Scientist: The target is a zinc-binding protein, possibly a single domain of it: MIQRQDYRKLPIVYACSGCSSAAQTANYIALKLDRDGEAEMSCISGVGGNVAHLVNIARSGRPIIALDGCPLACTLHCLAQRRISADYHLQLHEHGVRKKYHADFDREQADRIAAEVALEARRLRTQEDSEKNVDSEPTDCRTSKSGQA

The starting minibinder is: SLEELIEELRRIRRKFQRIVLEIYEKGLISEDQMDKAFAKAYDMGKFIGELAKNQGLEKKGKELLKAFKKFYKKAKEIKDNQ

Predicted starting complex, target first:
Amino acid sequence: MIQRQDYRKLPIVYACSGCSSAAQTANYIALKLDRDGEAEMSCISGVGGNVAHLVNIARSGRPIIALDGCPLACTLHCLAQRRISADYHLQLHEHGVRKKYHADFDREQADRIAAEVALEARRLRTQEDSEKNVDSEPTDCRTSKSGQA
Amino acid sequence: SLEELIEELRRIRRKFQRIVLEIYEKGLISEDQMDKAFAKAYDMGKFIGELAKNQGLEKKGKELLKAFKKFYKKAKEIKDNQ
């Protein structure tokens, strides 16, 4: 029984769509985060192509995770074309992912990196929840309980 | 501290983007006004990158934080006057 708005509380993850094994690693990690409920994967090509609905998702103010397989940083550049900043940018080549053409990626390595990104996604989600509480009227059921001992 | 300032700047940028999109979707501002607001937020994102390089920009960062809190407050007034 999942409401549509539950997905809007997750960070958004974008991954580059290149052909190398490093780009495939980025894509795999984004899909895994989405399937594990750690972040919501959205379409980077829609952002780069200025597709209104997808750009509006990127503009939502949700935390953004950008995964790039190589130094060209295509994911980050697509966001920049729409004047959107990432809150966390991972360059996989700096984390031991070797760029190979016409070859598959190392799934075990990708799973380990995905676990690290999931921790960051949770940190970003927790930080977002704190900001929402600051914007709300104070509701502090903790102080009402502590006052009665 | 520099890390606390960077996090505050990131948070206010996201809050500002969120409320700007909200008031645009409600028809309270034009697409041009929304685009200009997002350009300001993007410029802050670039500045945060320079500040993270620790180039002595902390005073400018505090000024920018104050400015964006004002931008946020004005956008909230637009929402609340509906």
């Amino acid at each position: 029984m999942i409401q549509r708005q539950d997905y809007r509380k997750l960070p958004i993850v974008y991954a580059c769509s290149g052909c190398s094994s490093a780009a495939q690693t980025a894509n795999y990690i984004a899909l895994k985060l989405d399937r594990d409920g750690e972040a919501e994967m959205s379409c980077i090509s829609g952002v780069g192509g200025n597709v209104a609905h997808l750009v509006n998702i990127a503009r939502s103010g949700r935390p953004i995770i950008a995964l790039d397989g190589c130094p060209l940083a295509c994911t980050l550049h697509c966001l920049a074309q729409r004047r959107i900043s990432a809150d966390y940018h991972l360059q996989l080549h700096e984390h031991g992912v070797r760029k190979k053409y016409h070859a598959d990626f190392d799934r075990e390595q990708a799973d380990r990196i995905a676990a690290e990104v999931a921790l960051e996604a949770r940190r970003l989600r927790t930080q977002e929840d704190s900001e929402k509480n600051v914007d709300s009227e104070p509701t502090d059921c903790r102080t009402s309980k502590s006052g009665q001992a | 501290s520099l890390e606390e300032l960077i996090e505050e700047l990131r948070r206010i940028r996201r809050k500002f983007q969120r409320i700007v999109l909200e008031i645009y979707e409600k028809g309270l501002i034009s697409e041009d006004q929304m685009d200009k607001a997002f350009a300001k937020a993007y410029d802050m994102g670039k500045f945060i990158g320079e500040l993270a390089k620790n180039q002595g920009l902390e005073k400018k960062g505090k000024e920018l934080l104050k400015a964006f809190k004002k931008f946020y407050k004005k956008a909230k007034e637009i929402k609340d006057n509906q």

Colleague: All the structures and binding effects here are computed, not measured, and may be mistaken.

Scientist: What happens in the first round, with L21E+F38I on the binder?

Colleague: Predicted binding is reduced. The edits put a charge in place of Leu21 on helix 1 and remove the ring of Phe38 on helix 2. Neither this variant nor the start settles reliably on the target, so contacts cannot explain the drop. The start remains the baseline.

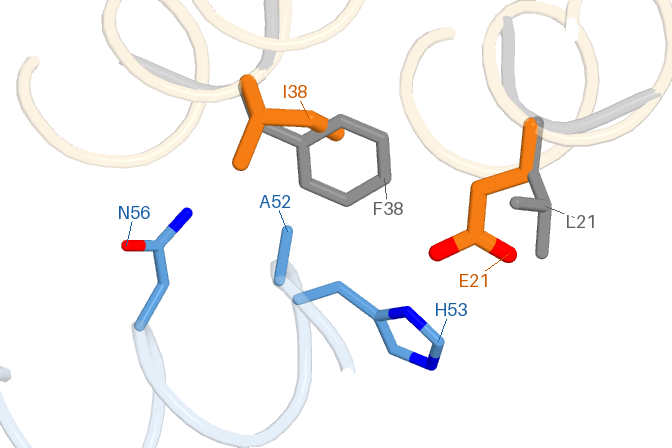
L21E+F38I near target Ala52, His53 and Asn56, with the old binder laid onto the new pose; old side chains are gray, new ones orange and target residues blue. Each close-up shows one of several predicted models, with close polar atoms joined by dashes; the discussion ignores those that don't recur across predictions.

Scientist: What about E7M+R11F+F38E+Y42F?

Colleague: That also reduces predicted binding. Helix 1 trades charged residues for hydrophobic ones, while helix 2 gains an acid and loses a hydroxyl. The placement is still uncertain, and no single edit can be blamed.

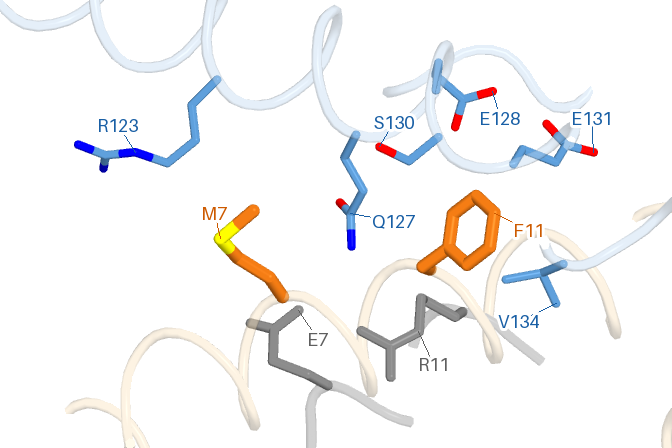
R11F and E7M with target Arg123, Gln127, Glu128 and Glu131.

Scientist: And E7P+A39R?

Colleague: Predicted binding is essentially unchanged, so the baseline stays. Proline tends to disturb a helix, and arginine is much bulkier than alanine, but without a dependable pose this says little about what either position tolerates.

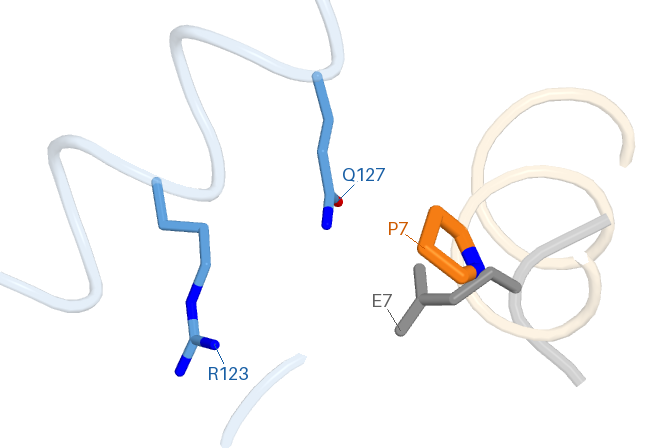
E7P with target Arg123 and Gln127.

Scientist: Next is Y42K+D80E. How does it fare?

Colleague: It lowers predicted binding. A flexible, positive side chain replaces the ring at binder position 42, and an acid on helix 3 grows by one carbon. There are no trustworthy contacts to tell us why.

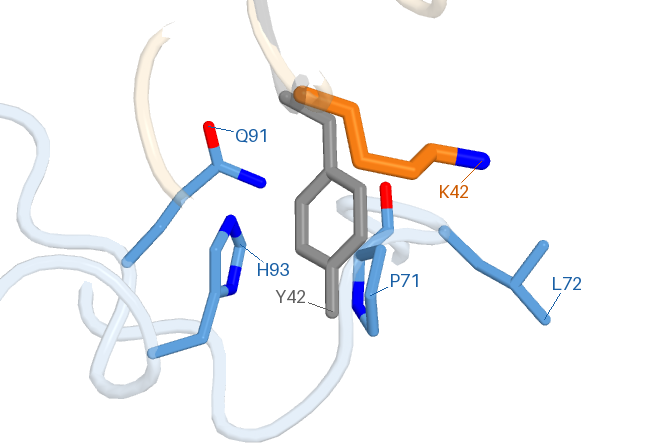
Y42K with target Pro71, Leu72, Gln91 and His93, the old binder laid onto the new pose.

Scientist: What does R14E+F38Y do?

Colleague: Predicted binding is reduced again. This reverses a charge on helix 1 and adds a hydroxyl to the binder's Phe38. The binder still has no definite place on the target, so the cause stays open.

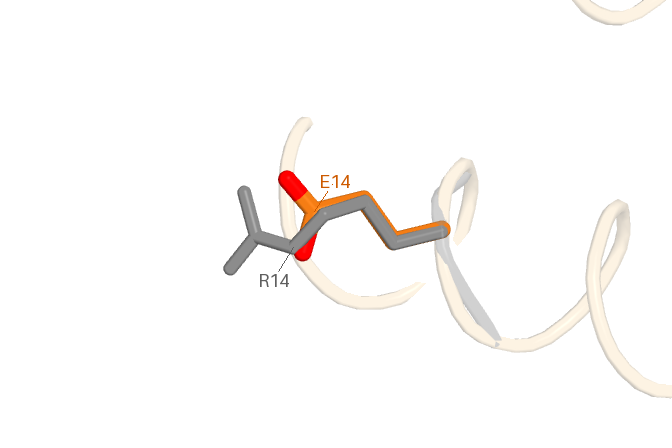
R14E, the old binder laid onto the new pose, with no target residue close enough to draw.

Scientist: And R18D+L21D, both on helix 1?

Colleague: The pair reduces predicted binding, and we keep the starting design. Aspartate is short, negative and a poor helix former, so it makes a drastic replacement for either residue. That is only general chemistry, since the pose remains unresolved.

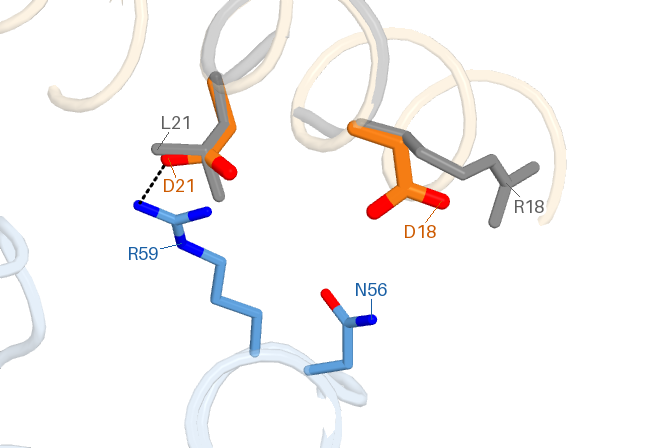
R18D+L21D with target Asn56 and Arg59, the old binder laid onto the new pose.

Scientist: What comes of A39N+Y42F?

Colleague: Predicted binding is improved, and this becomes the baseline. The binder now takes a defined position. On its helix 2, Asn39 hydrogen-bonds to target Arg83, and Phe42 rests against target Ala80, Arg83 and Ile84.

Scientist: Why might those side chains suit that spot?

Colleague: Asparagine offers a polar group that alanine lacks. Phenylalanine can cover the nonpolar parts of those target residues without burying a hydroxyl. Both are plausible reasons, but neither edit is tested alone, and Y42F was also in the second round's losing combination.

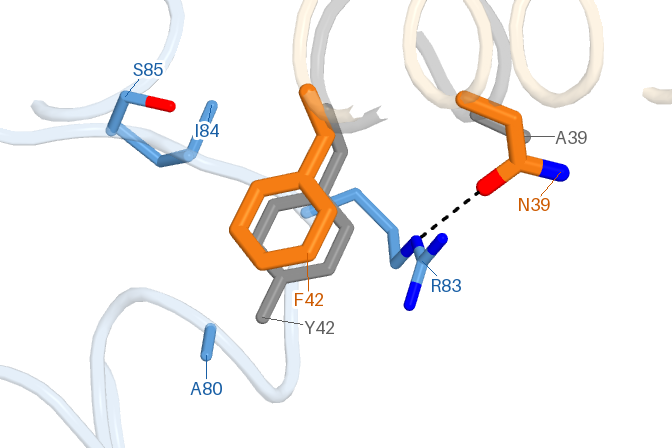
A39N+Y42F with target Ala80, Arg83, Ile84 and Ser85.

Scientist: From that baseline, what does R11K+R13M+N39L+K76D give?

Colleague: A large reduction in predicted binding. In the baseline, binder Arg11 lies against target Gln127 and Glu131 and forms a salt bridge with the latter. Binder Arg13 pairs with target Asp87, Asn39 has its hydrogen bond, and Lys76 on helix 3 has no lasting contact. The variant loses the defined pose. Methionine and leucine cannot make those polar interactions, and lysine is shorter than arginine, so several losses may add up.

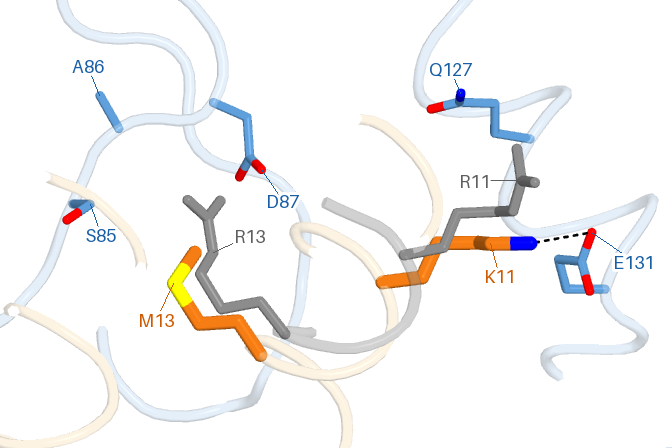
R11K and R13M with target Ser85, Ala86, Asp87, Gln127 and Glu131.

Scientist: How about R10E alone?

Colleague: Predicted binding is reduced. Binder Arg10 sits close to target Arg123, so a negative charge might seem a way to relieve repulsion, yet with glutamate the pose becomes uncertain. Target Asp87 is also nearby, and the edit may just exchange one repulsion for another.

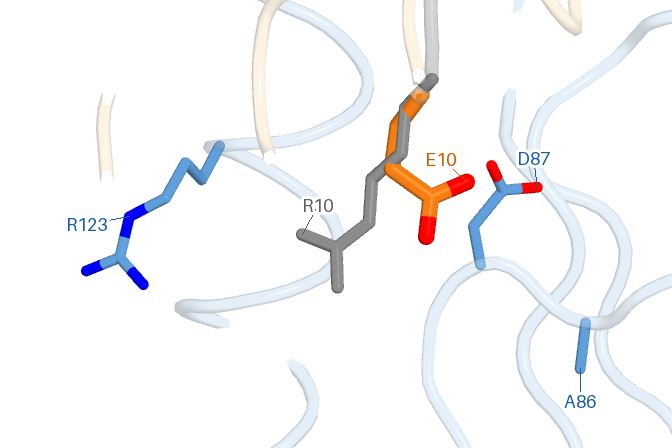
R10E with target Ala86, Asp87 and Arg123.

Scientist: And E7D, a turn earlier on that helix?

Colleague: This improves predicted binding and is carried forward. Like the glutamate before it, binder Asp7 forms a salt bridge with target Arg123 and a hydrogen bond with target Gln127. The partners are the same, so they don't explain the gain. Perhaps the shorter side chain holds its carboxylate in place with less loss of freedom.

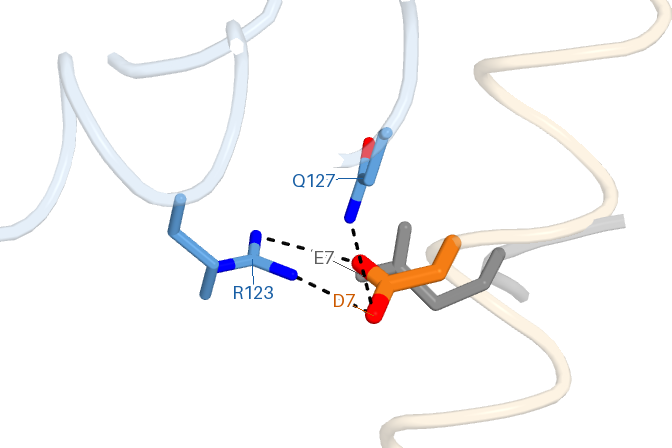
E7D with target Arg123 and Gln127.

Scientist: What is the result of D7S+R13H?

Colleague: Predicted binding is sharply reduced. The baseline links binder Asp7 to target Arg123 and Gln127, and binder Arg13 to target Asp87, whereas the variant has no reliable placement. Serine is uncharged and histidine mostly so, which suggests that the salt bridges matter, though we can't separate their contributions.

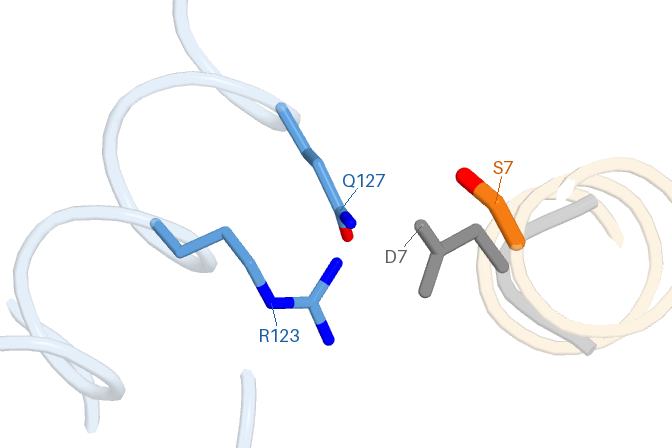
D7S with target Arg123 and Gln127, the variant laid onto the earlier design's pose.

Scientist: What about I19V+G56E?

Colleague: Predicted binding improves, and both edits join the baseline. Neither binder position, 19 on helix 1 or 56 on helix 3, touches the target consistently before or after. The effect may come through the binder's own fold, since glutamate generally suits a helix better than glycine, but the contacts offer no explanation.

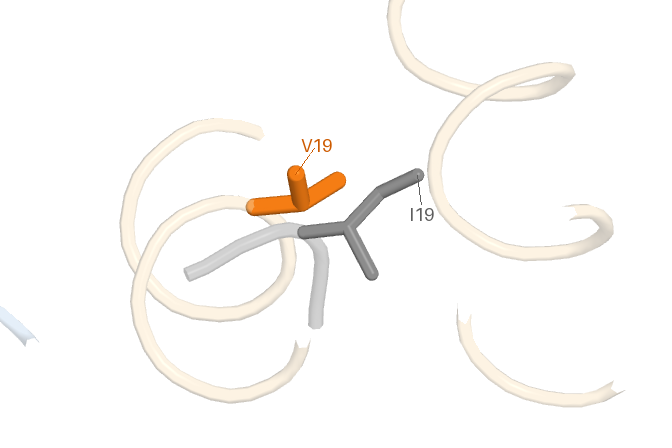
I19V, with no target residue close enough to draw.

Scientist: How does F38I+F42V turn out?

Colleague: It greatly reduces predicted binding. In the baseline, binder Phe38 nestles against target Arg59 and Ile84, while Phe42 covers target Ala80, Arg83 and Ile84. With the smaller, branched residues, the pose is no longer dependable. Both replacements are hydrophobic, so the patch probably also needs the reach or flat shape of the rings.

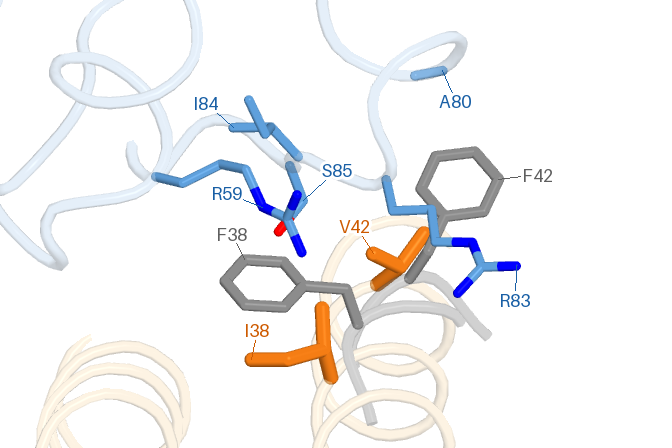
F38I+F42V with target Arg59, Ala80, Arg83, Ile84 and Ser85.

Scientist: And R10H+E25Q+D43E+G49K?

Colleague: Predicted binding is improved, giving a new baseline. Binder Arg10 only grazed target Asp87, and His10 lightly touches both Ala86 and Asp87. Binder Gln25 brushes target Asn56, as the glutamate did. On the binder's helix 2, position 43 still has no persistent contact, and Lys49 gains a faint one with target Leu76.

Scientist: How does that square with R10E?

Colleague: A mostly neutral histidine could sit between target Arg123 and Asp87 without repelling either. Lysine may also steady helix 2 better than glycine. These are inferences, though: the contacts change little, and any of the edits could be responsible.

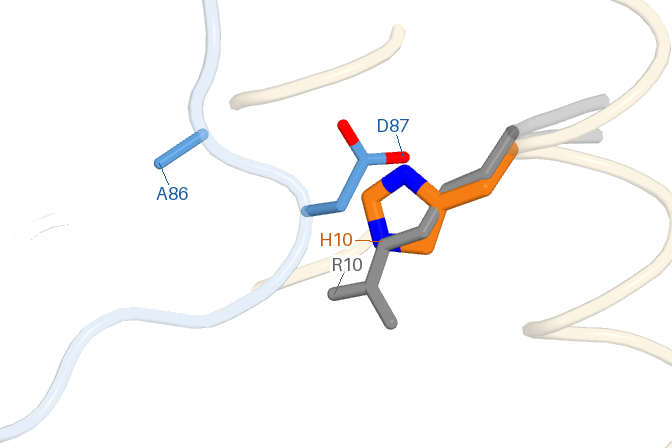
R10H with target Ala86 and Asp87.

Scientist: What does M44L do?

Colleague: It leaves predicted binding about the same and is not kept. This swaps one hydrophobic residue for another on the binder's helix 2, and neither engages the target consistently.

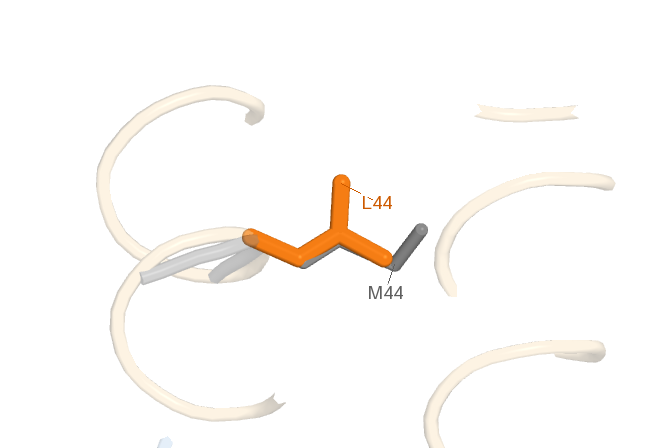
M44L, with no target residue close enough to draw.

Scientist: What happens with F38W+F42M?

Colleague: Predicted binding is reduced by a wide margin. Binder Trp38 keeps the phenylalanine's contacts with target Arg59 and Ile84 and adds Arg83. Met42 still meets target Ala80 and Arg83 but loses Ile84. Elsewhere, binder Arg14 and Gln17 gain hydrogen bonds to the backbones of target Gly61 and Arg83, respectively.

Scientist: So the new contacts don't compensate?

Colleague: Apparently not. The larger ring may shift the binder, or methionine may fill its space less well than phenylalanine. The contacts alone don't account for the size of the drop.

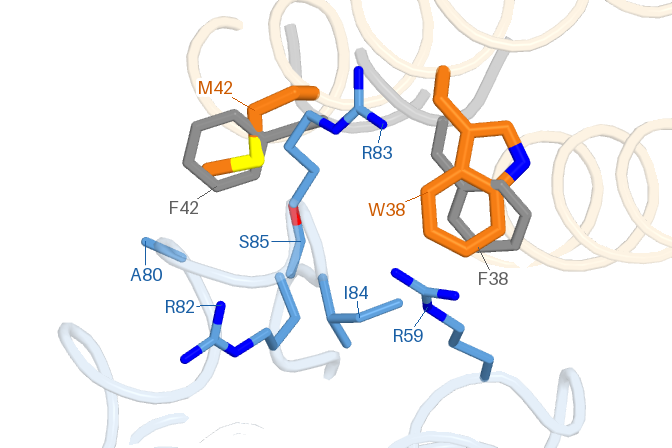
F38W+F42M with target Arg59, Ala80, Arg82, Arg83, Ile84 and Ser85.

Scientist: Which design comes out best overall?

Colleague: The baseline from round fourteen, which carries E7D+R10H+I19V+E25Q+A39N+Y42F+D43E+G49K+G56E. Its predicted binding is far better than the start's, and its interface is modelled with confidence. Its sequence is: SLEELIDELHRIRRKFQRVVLEIYQKGLISEDQMDKAFNKAFEMGKFIKELAKNQELEKKGKELLKAFKKFYKKAKEIKDNQ

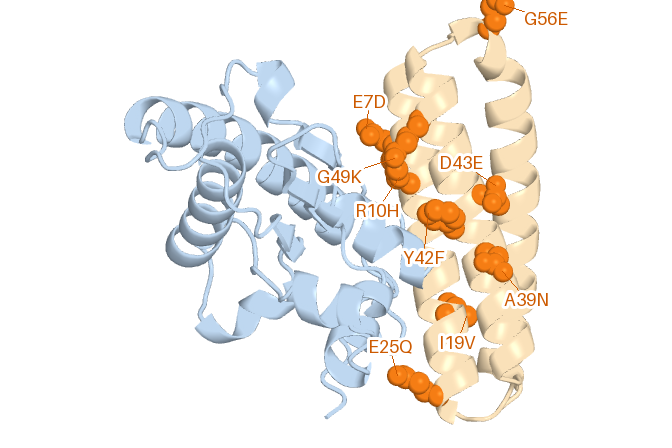
The whole final complex, with the target pale blue, the binder pale orange and the side chains that differ from the start as orange spheres.

Scientist: What does this target want from a binder?

Colleague: The predictions favor complementary charges along the binder's helix 1. An acid at position 7, preferably aspartate, meets target Arg123 and Gln127. Arg11 pairs with target Glu131, and Arg13 lies against target Ser85 while pairing with Asp87. Arg14 rests on the target's loop at Gly61 and Pro63 and forms salt bridges with Asp87 and Glu128. Arg18 also pairs with target Glu128 and hydrogen-bonds to the backbone of Gly61.

Beside that, they favor a nonpolar patch on the binder. Leu21 and Phe38 lie against target Arg59, Phe38 and Phe42 share target Ile84, and Phe42 extends over Ala80 and Arg83. Asn39 supplies a polar partner for that same target arginine.

Scientist: And what should a designer avoid?

Colleague: The predictions argue against glutamate at binder position 10, against stripping the charges that form helix 1's salt bridges, and against replacing the phenylalanine pair at 38 and 42, whether with small branched residues or with tryptophan and methionine. Most of that evidence comes from combined edits, so it supports keeping these groups intact more firmly than it supports any one residue.